# Reshaping an antibody against a Pseudomonas WYL domain-containing protein

The target, a WYL domain-containing protein from Pseudomonas (possibly one domain of it): MELIADVHPQIATLLRETPLSHQQDLSDLPSEDWKRLHAKVPLDRETLWWIFGLNDNIRVHAPQVWVDEIRQRLRSMQAFYLEACPA

The starting antibody Fv: VH: EVQLLESGGRLVQPGGSLTLSCAASGFTFSFAVMSWLRQAPGKGLEWVSGIPWDPGFTYYAASVKGRFTISRDNSKNTLYLQMNSLTADDTAVYYCAKSYVALTVRSGFSYWGQGTLVTVSS VL: DIQMTQSPSTLSASVGDRVNITCRASQSIDDDLAWYQQKPGKAPKFLMYKASNLHTGVPSRFSGSGSGTEFTLTISSLQPDDFATYYCQHYDSLPLTFGQGTKVEIK

The predicted pose of the binder on its target:
């Protein structure tokens, strides 16, 4: 499974030191400091937990099943903390 | 300049216990997957145990499972191996090693310490 | 468990020789294979991963090939620094296992 995501510059530095997996590429994004991560990863809960551990320092684009899971969890968290609509 | 320094190896009697430590520096320890490996005198290499970034997940070779416990303290950049019920078959130089990848213990080992000798003899 | 078998056990060679070391797995490991160099009294040094990818700082005279069950480490022109014992290791599944080693000695 291919993970496609954007990562915070400090996360990119860590991934250059210690790649996420044996097949990883980091490339520049136009006009921002974040880096584009492409990595071949297993489609499993351990990998998803690694992604959640990065919290708002990663922006996942693919696979779509993880994007959907992240959105679902965000809506649940939003309901706990931000459900009251501010003026 | 990744550095790994093992300590705690000594002579112990069969059935005894020993804790090994590995001090890490030069990399972000809390991000790394760590392992212990060993090499009996004049013999080849054997993987012993591994621990990913989440210390609740630990992995062991069959020969040590139930007797050895791997752990880490990310605040001290230190990896540990608690060894119990030691036998002569556990005599070896023990190495601390960093996995090449961050995701899994199923990896090659990009950096190794210089090792610490454990001798189990009556 | 996957057994890794290296051949030859010992190899005598001269500086400048082309050296080949074979590693065989008891079942397919795709290309999930690493190679290490170890000198007496020292820890192993990581040479390559995924059967053929050189680790940073490893000289280009080292190369690797193979997939499935048979793998080869090649040193194209042996240098004095290359006299050592070489190990292969798979990481396809647990337990991780190593070959028994190939000692490269000066002729």
């Amino acid at each position: 499974m291919e993970l496609i995501a954007d990562v915070h510059p400090q996360i990119a530095t860590l991934l250059r030191e210690t790649p996420l997996s044996h097949q990883q590429d980091l490339s520049d994004l136009p006009s921002e400091d974040w880096k584009r991560l492409h990595a071949k990863v297993p489609l499993d809960r351990e990998t998803l937990w690694w992604i959640f551990g990065l919290n708002d320092n990663i922006r996942v684009h693919a696979p779509q099943v993880w994007v959907d899971e992240i959105r679902q969890r965000l809506r649940s968290m939003q309901a706990f903390y931000l459900e009251a609509c501010p003026a | 300049e990744v550095q790994l320094l093992e300590s705690g190896g000594r002579l112990v009697q069969p059935g005894g216990s020993l804790t090994l430590s590995c001090a890490a520096s030069g990399f972000t320890f809390s991000f790394a997957v760590m392992s212990w490996l060993r090499q009996a005198p004049g013999k080849g290499l054997e993987w012993v145990s591994g621990i990913p970034w989440d210390p609740g997940f630990t992995y062991y070779a069959a020969s040590v499972k139930g007797r050895f416990t791997i752990s880490r303290d990310n605040s001290k950049n230190t990896l540990y191996l608690q060894m119990n019920s030691l036998t002569a078959d556990d005599t070896a130089v023990y190495y601390c090693a960093k996995s090449y990848v961050a995701l899994t213990v199923r990896s090659g080992f990009s950096y190794w310490g210089q090792g610490t000798l454990v001798t189990v003899s009556s | 468990d996957i057994q890794m078998t290296q051949s030859p056990s010992t190899l005598s060679a001269s500086v400048g020789d082309r050296v080949n070391i074979t590693c065989r797995a008891s079942q397919s490991i795709d290309d999930d294979l690493a190679w290490y160099q170890q000198k007496p009294g020292k820890a192993p040094k990581f040479l390559m991963y995924k059967a053929s990818n050189l680790h940073t700082g490893v000289p280009s005279r080292f190369s690797g090939s193979g997939s499935g069950t048979e793998f080869t480490l090649t040193i194209s022109s042996l240098q004095p620094d290359d006299f050592a014992t070489y190990y292969c290791q798979h990481y396809d599944s647990l337990p991780l296992t190593f070959g028994q080693g190939t000692k490269v000695e000066i002729k």

The site includes a helical stretch carrying Leu14, Leu15 and Glu17, a loop from Thr18 to His22, a segment with Val41 and Pro42, and a helix running through Glu46, Trp49, Trp50 and Leu54. Antibody residues carry H: or L: for the heavy or light chain and are numbered sequentially along each chain; target residues have no prefix.

The structures and binding effects here are all computed predictions, not measurements. Each mutant is built on the best design so far and compared with it, beginning with an antibody that has no reliable modelled position on the target.

## Across the antibody's loops

What happens when H:Y59N in CDR-H2 is combined with H:K98Y and H:V101Q in CDR-H3? The mutant is predicted to bind worse. Neither it nor its parent settles into a trustworthy pose, so contacts cannot explain the loss, and the starting design stays.

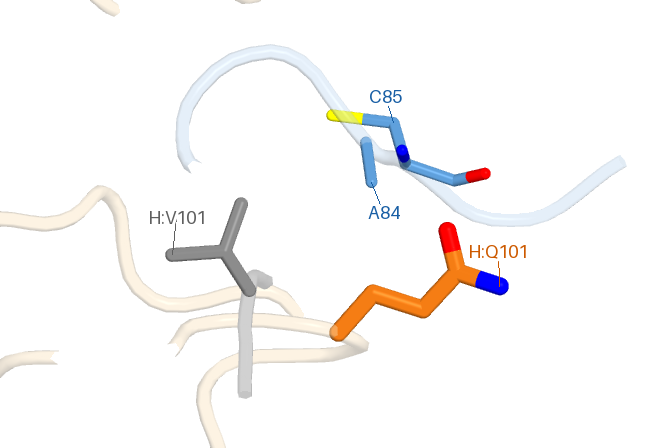
H:V101Q near Ala84 and Cys85, with the old binder laid onto the new pose, the old side chain gray, the new one orange and target residues blue. Only one of the repeated predictions is pictured each time, with dashes for its possible hydrogen bonds; the description keeps to bonds found in a majority of the models.

How does the antibody fare with H:F31I in CDR-H1, H:W53L in CDR-H2 and L:K50Y in CDR-L2? Predicted affinity is lower. Two aromatic rings become aliphatic side chains and a positive charge disappears, but with the placement still uncertain, no single change can be blamed. All three are dropped.

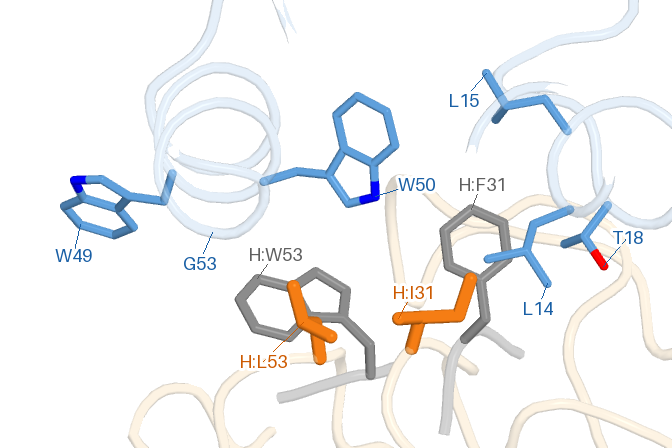
H:F31I and H:W53L with Leu14, Leu15, Trp49 and Trp50.

What about a larger ring, H:F31W, on its own? It is predicted to be tolerated, with about the same result as the start, and is not adopted. The pose remains undefined, so this says little about what the position prefers in a formed interface.

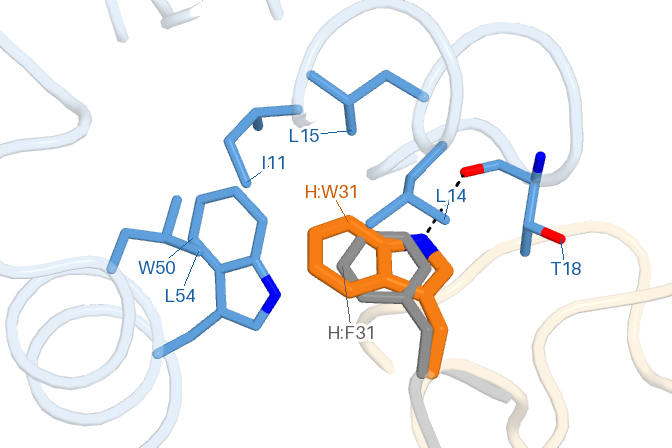
H:F31W with Leu14, Leu15, Trp50 and Leu54.

What does H:Y100T do in CDR-H3? This change is computed to be favorable, and the mutant becomes the best design so far. The antibody now has a defined pose, in which H:Thr100 hydrogen-bonds to His22. Threonine holds its hydroxyl close to the backbone, so it may let CDR-H3 approach the target's loop more closely than the long tyrosine allows.

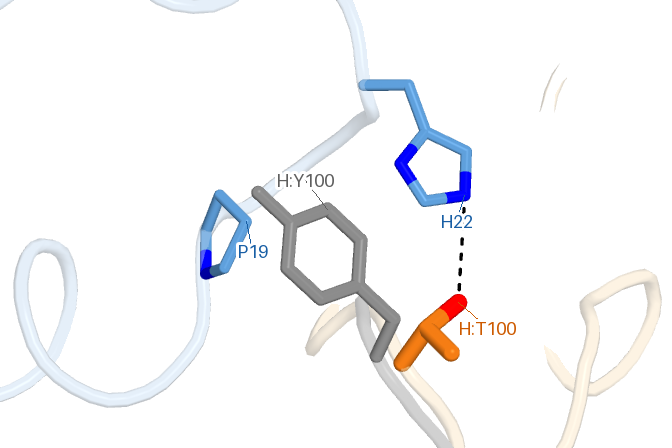
H:Y100T beside Pro19 and His22.

## The surface around Trp50

With H:Thr100 in place, what follows from H:F31Y? It is predicted to be severely damaging and is rejected. H:Phe31 rests against Leu14, Leu15 and Trp50, whereas the tyrosine mutant loses the defined pose. The added hydroxyl probably sits poorly in this nonpolar patch, where it would give up water without finding a good partner.

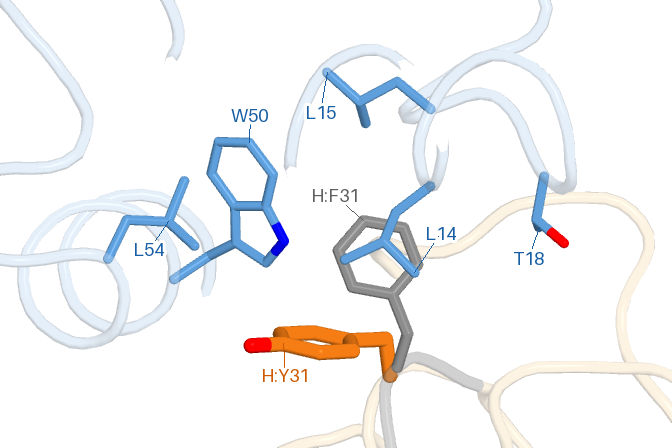
H:F31Y among Leu14, Leu15, Trp50 and Leu54.

How does H:W53R in CDR-H2 compare? The mutant is expected to be a stronger binder, and the change is carried forward. The tryptophan lies against the target's Trp50 and Gly53. Arginine keeps both contacts, reaches Leu54 and hydrogen-bonds to the backbone of Trp50. Its long stem can cover a nonpolar surface while its tip donates to a carbonyl, which plausibly explains the gain.

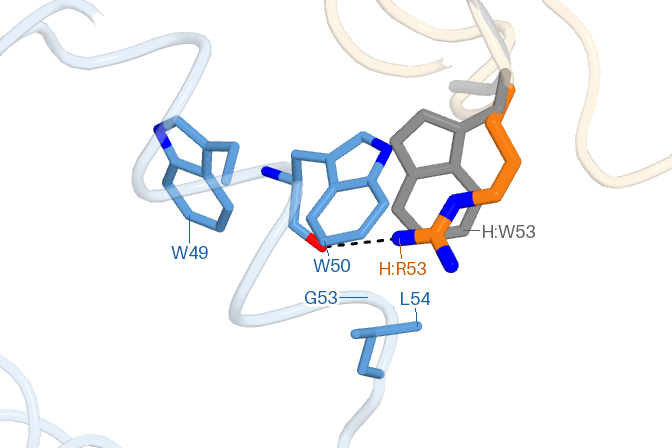
H:W53R beside the target's Trp49, Trp50, Gly53 and Leu54.

## CDR-H3 and its neighbors

Threonine has nearly the shape of valine, so what does H:V101T do? It is computed to be unfavorable, and valine stays. The threonine still touches Ser21 and His22 and adds Leu20, while H:Ala102 picks up Thr18. However, the backbone hydrogen bond between H:Leu103 and Leu20 disappears. The polar replacement seems to shift the loop, trading a well-aligned bond for less useful contacts.

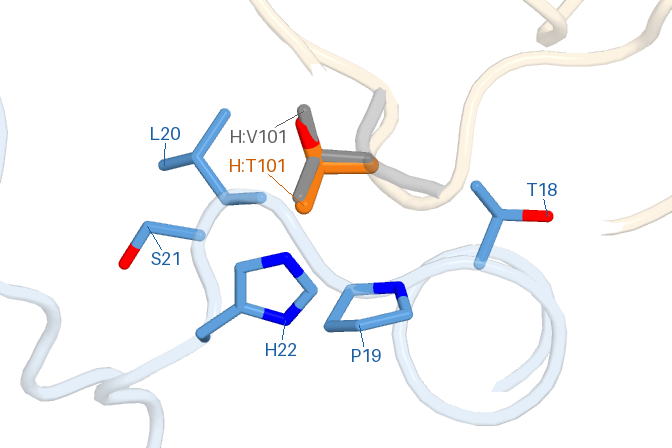
H:V101T along Thr18 to His22.

What is the effect of H:L103M, two residues along? Predicted affinity falls, and the change is discarded. Besides its backbone bond, H:Leu103 nestles among Leu20, Val41, Thr47 and Trp50. With methionine, the antibody can no longer be placed reliably. A flexible, unbranched chain may fill this pocket less snugly.

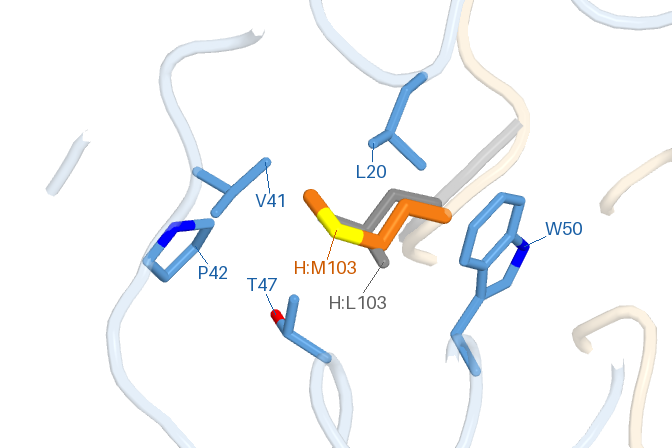
H:L103M with Leu20, Val41, Pro42, Thr47 and Trp50.

And leucine's isomer, through H:L103I? This mutant is predicted to bind worse, so leucine is retained. Isoleucine still meets Leu20, Thr47 and Trp50, but loses Val41 and the backbone bond to Leu20. Branching next to the backbone probably limits its reach and disturbs the main chain. Together, the two replacements suggest that this pocket selects for shape as well as hydrophobicity.

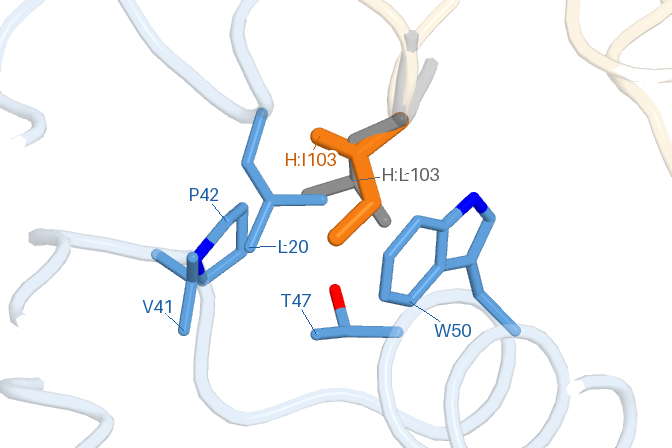
H:L103I with Leu20, Val41, Pro42, Thr47 and Trp50.

What comes of making H:F31M and H:T100I together with L:Y91F in CDR-L3? The combination is predicted to be damaging and is set aside. The modelled pose becomes unreliable. The changes remove the ring lying on Leu14, Leu15 and Trp50, the hydroxyl bonded to His22, and the hydroxyl of L:Tyr91, a residue that only grazes His22. Any of these could matter.

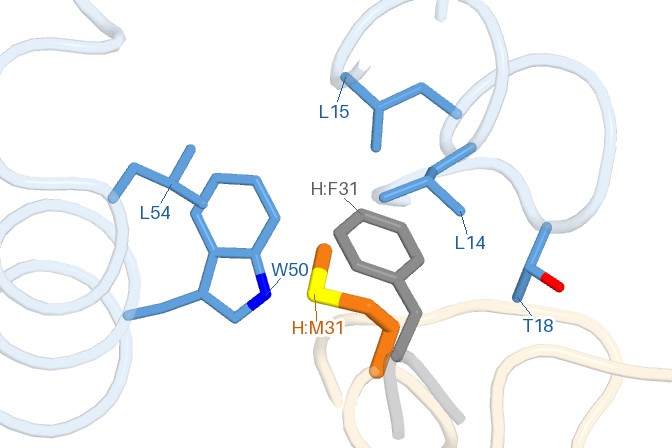
H:F31M with Leu14, Leu15, Trp50 and Leu54.

How do H:G56I in CDR-H2, H:A102L in CDR-H3 and L:D92K in CDR-L3 fare as a set? Predicted affinity is higher, and all three enter the best design so far. H:Ala102 makes hydrogen bonds through its backbone to Pro19 and Trp50. Leucine keeps the Pro19 bond and lays its side chain against Leu14, Thr18 and Trp50, though the Trp50 bond is not seen in this model.

Nearby, H:Phe31 exchanges Leu15 for Leu54, and H:Arg53 stops leaning on Gly53. Neither H:56 nor L:92 touches the target consistently, before or after. Filling nonpolar space at H:102 is therefore a likely explanation, but no mutant tests that change alone.

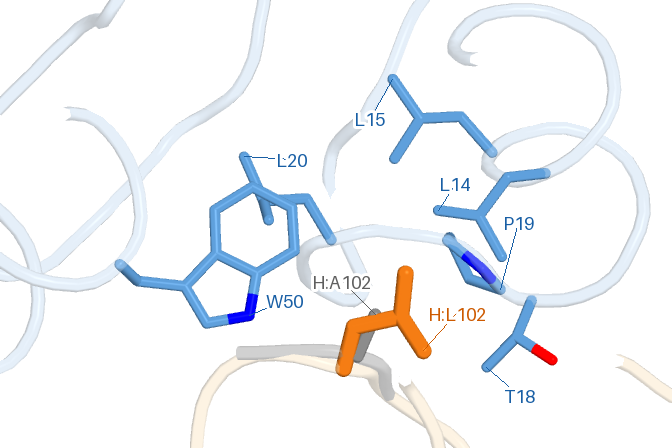
H:A102L among Leu14, Thr18, Pro19 and Trp50.

## CDR-H2 and CDR-H1 along the helices

What does H:Y59A do in CDR-H2? The mutant is predicted to bind far better and takes over as the best design so far. The tyrosine only brushes Glu46, and alanine has no lasting contact, so the benefit appears indirect. H:Ile56 now meets Trp49, H:Phe57 meets Glu46, and H:Arg53 shifts its packing from Trp50 to Gly53.

Removing the bulky ring may let CDR-H2 settle against the helix. The earlier H:Y59N came with two other changes and no defined pose, so it is not a fair test of this idea.

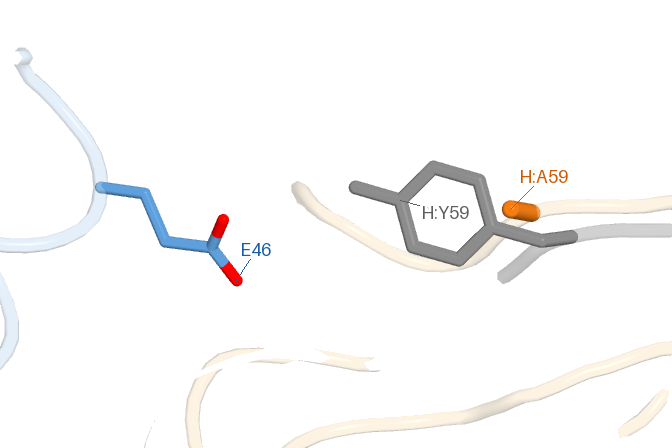
H:Y59A near Glu46.

How does the neighboring H:F57L turn out? It is computed to be strongly unfavorable and is not kept. Leucine touches Glu46 and Trp49 just as phenylalanine does, and H:Arg53 regains packing and a hydrogen bond at Trp50. Yet H:Leu103 loses Pro42, and H:Thr104 loses its hydrogen bond to Glu46. The flat ring may hold the helix in a position that also suits CDR-H3.

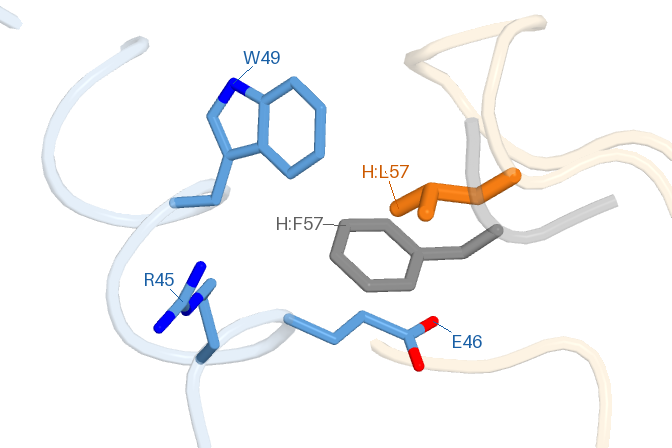
H:F57L with Arg45, Glu46 and Trp49.

What about the same exchange in CDR-H1, H:F27L? The mutant is expected to be a weaker binder, so phenylalanine remains. Either residue only skims Glu17, and H:Arg53 even gains contact with Trp50. The contacts do not explain the loss; the ring may support the shape of its own loop.

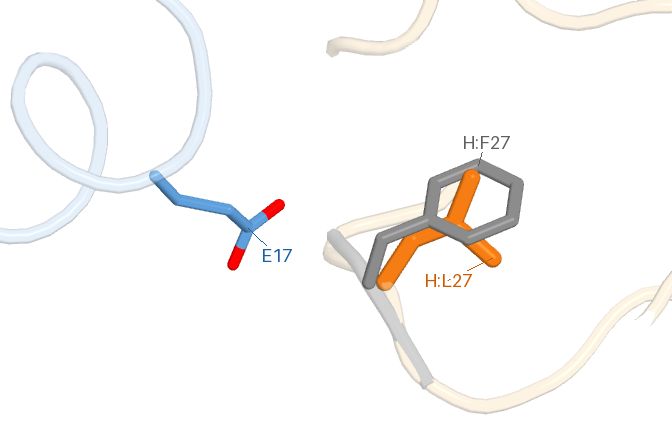
H:F27L near Glu17.

What happens when H:T28N in CDR-H1 accompanies H:D54W and H:F57L in CDR-H2? Predicted affinity is much lower, and none is adopted. H:Asn28 keeps the Leu14 contact and the backbone bond to Glu17, but lacks threonine's additional hydrogen bond to that glutamate. H:Trp54 lies on Gly53, whereas the aspartate just grazes Trp49.

Meanwhile, H:Arg53 loses its packing and hydrogen bond at Gly53, H:Leu57 misses Trp49, and H:Leu103 leaves Pro42. Since H:F57L alone is predicted to be very damaging, the other two changes cannot be judged separately.

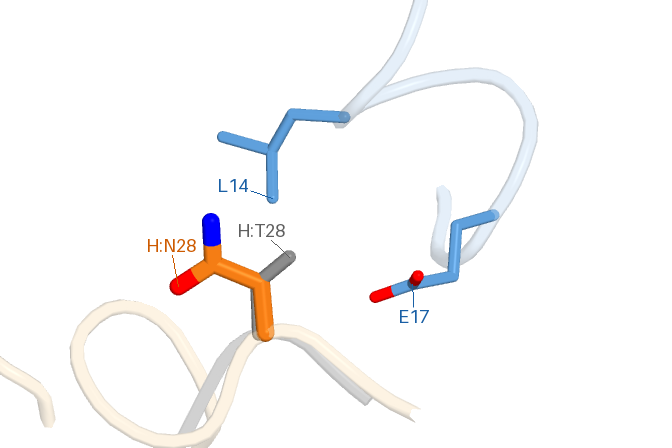
H:T28N beside Leu14 and Glu17.

What is the result of H:I56S in CDR-H2? The mutant is predicted to bind far worse, and isoleucine stays. Isoleucine sits against Trp49, which serine hardly reaches. H:Arg53 gains a bond to the Trp50 backbone, but the bond between H:Thr104 and Glu46 is lost. A small polar residue probably covers the indole too poorly to steady this edge of the interface.

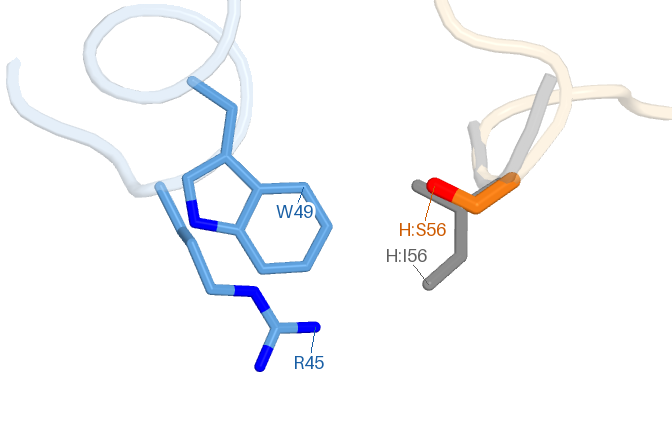
H:I56S with Arg45 and Trp49.

## The interface as a whole

The overall best design carries H:W53R, H:G56I, H:Y59A, H:Y100T, H:A102L and L:D92K. It has a confidently modelled interface and is predicted to bind far better than the start.

Its sequence: VH: EVQLLESGGRLVQPGGSLTLSCAASGFTFSFAVMSWLRQAPGKGLEWVSGIPRDPIFTAYAASVKGRFTISRDNSKNTLYLQMNSLTADDTAVYYCAKSTVLLTVRSGFSYWGQGTLVTVSS VL: DIQMTQSPSTLSASVGDRVNITCRASQSIDDDLAWYQQKPGKAPKFLMYKASNLHTGVPSRFSGSGSGTEFTLTISSLQPDDFATYYCQHYKSLPLTFGQGTKVEIK

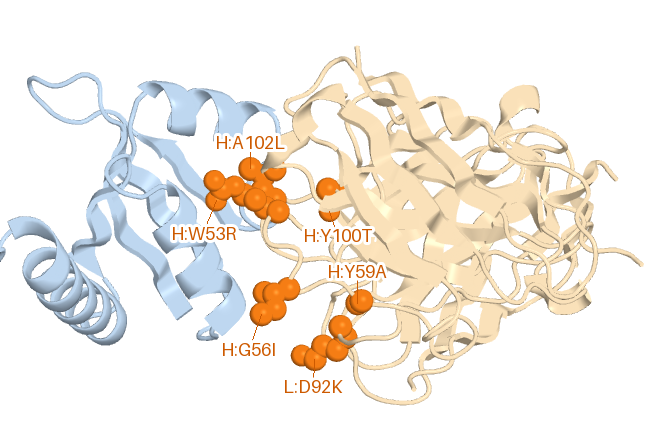
The final complex, with the target pale blue, the binder pale orange and the side chains that differ from the start shown as orange spheres.

The predictions favor a CDR-H3 that pairs its backbone with Pro19 and Leu20, with valine at H:101 and leucines at H:102 and H:103. These leucines and H:Phe31 surround Trp50. Polar groups frame this core: H:Thr100 and L:Tyr91 bond to His22, H:Lys98 to Thr18, H:Thr28 to Glu17 and H:Thr104 to Glu46. Of these, only H:Thr100 is supported by a single-change comparison.

Along the Trp49 helix, the predictions favor a long hydrogen-bond donor at H:53, nonpolar bulk at H:56, an aromatic ring at H:57 and a small residue at H:59. They argue against hydroxyl-bearing replacements at H:31, H:56 and H:101, tyrosine at H:59 or H:100, and leucine in place of the rings at H:27 and H:57. At H:103, even close relatives of leucine are expected to weaken binding.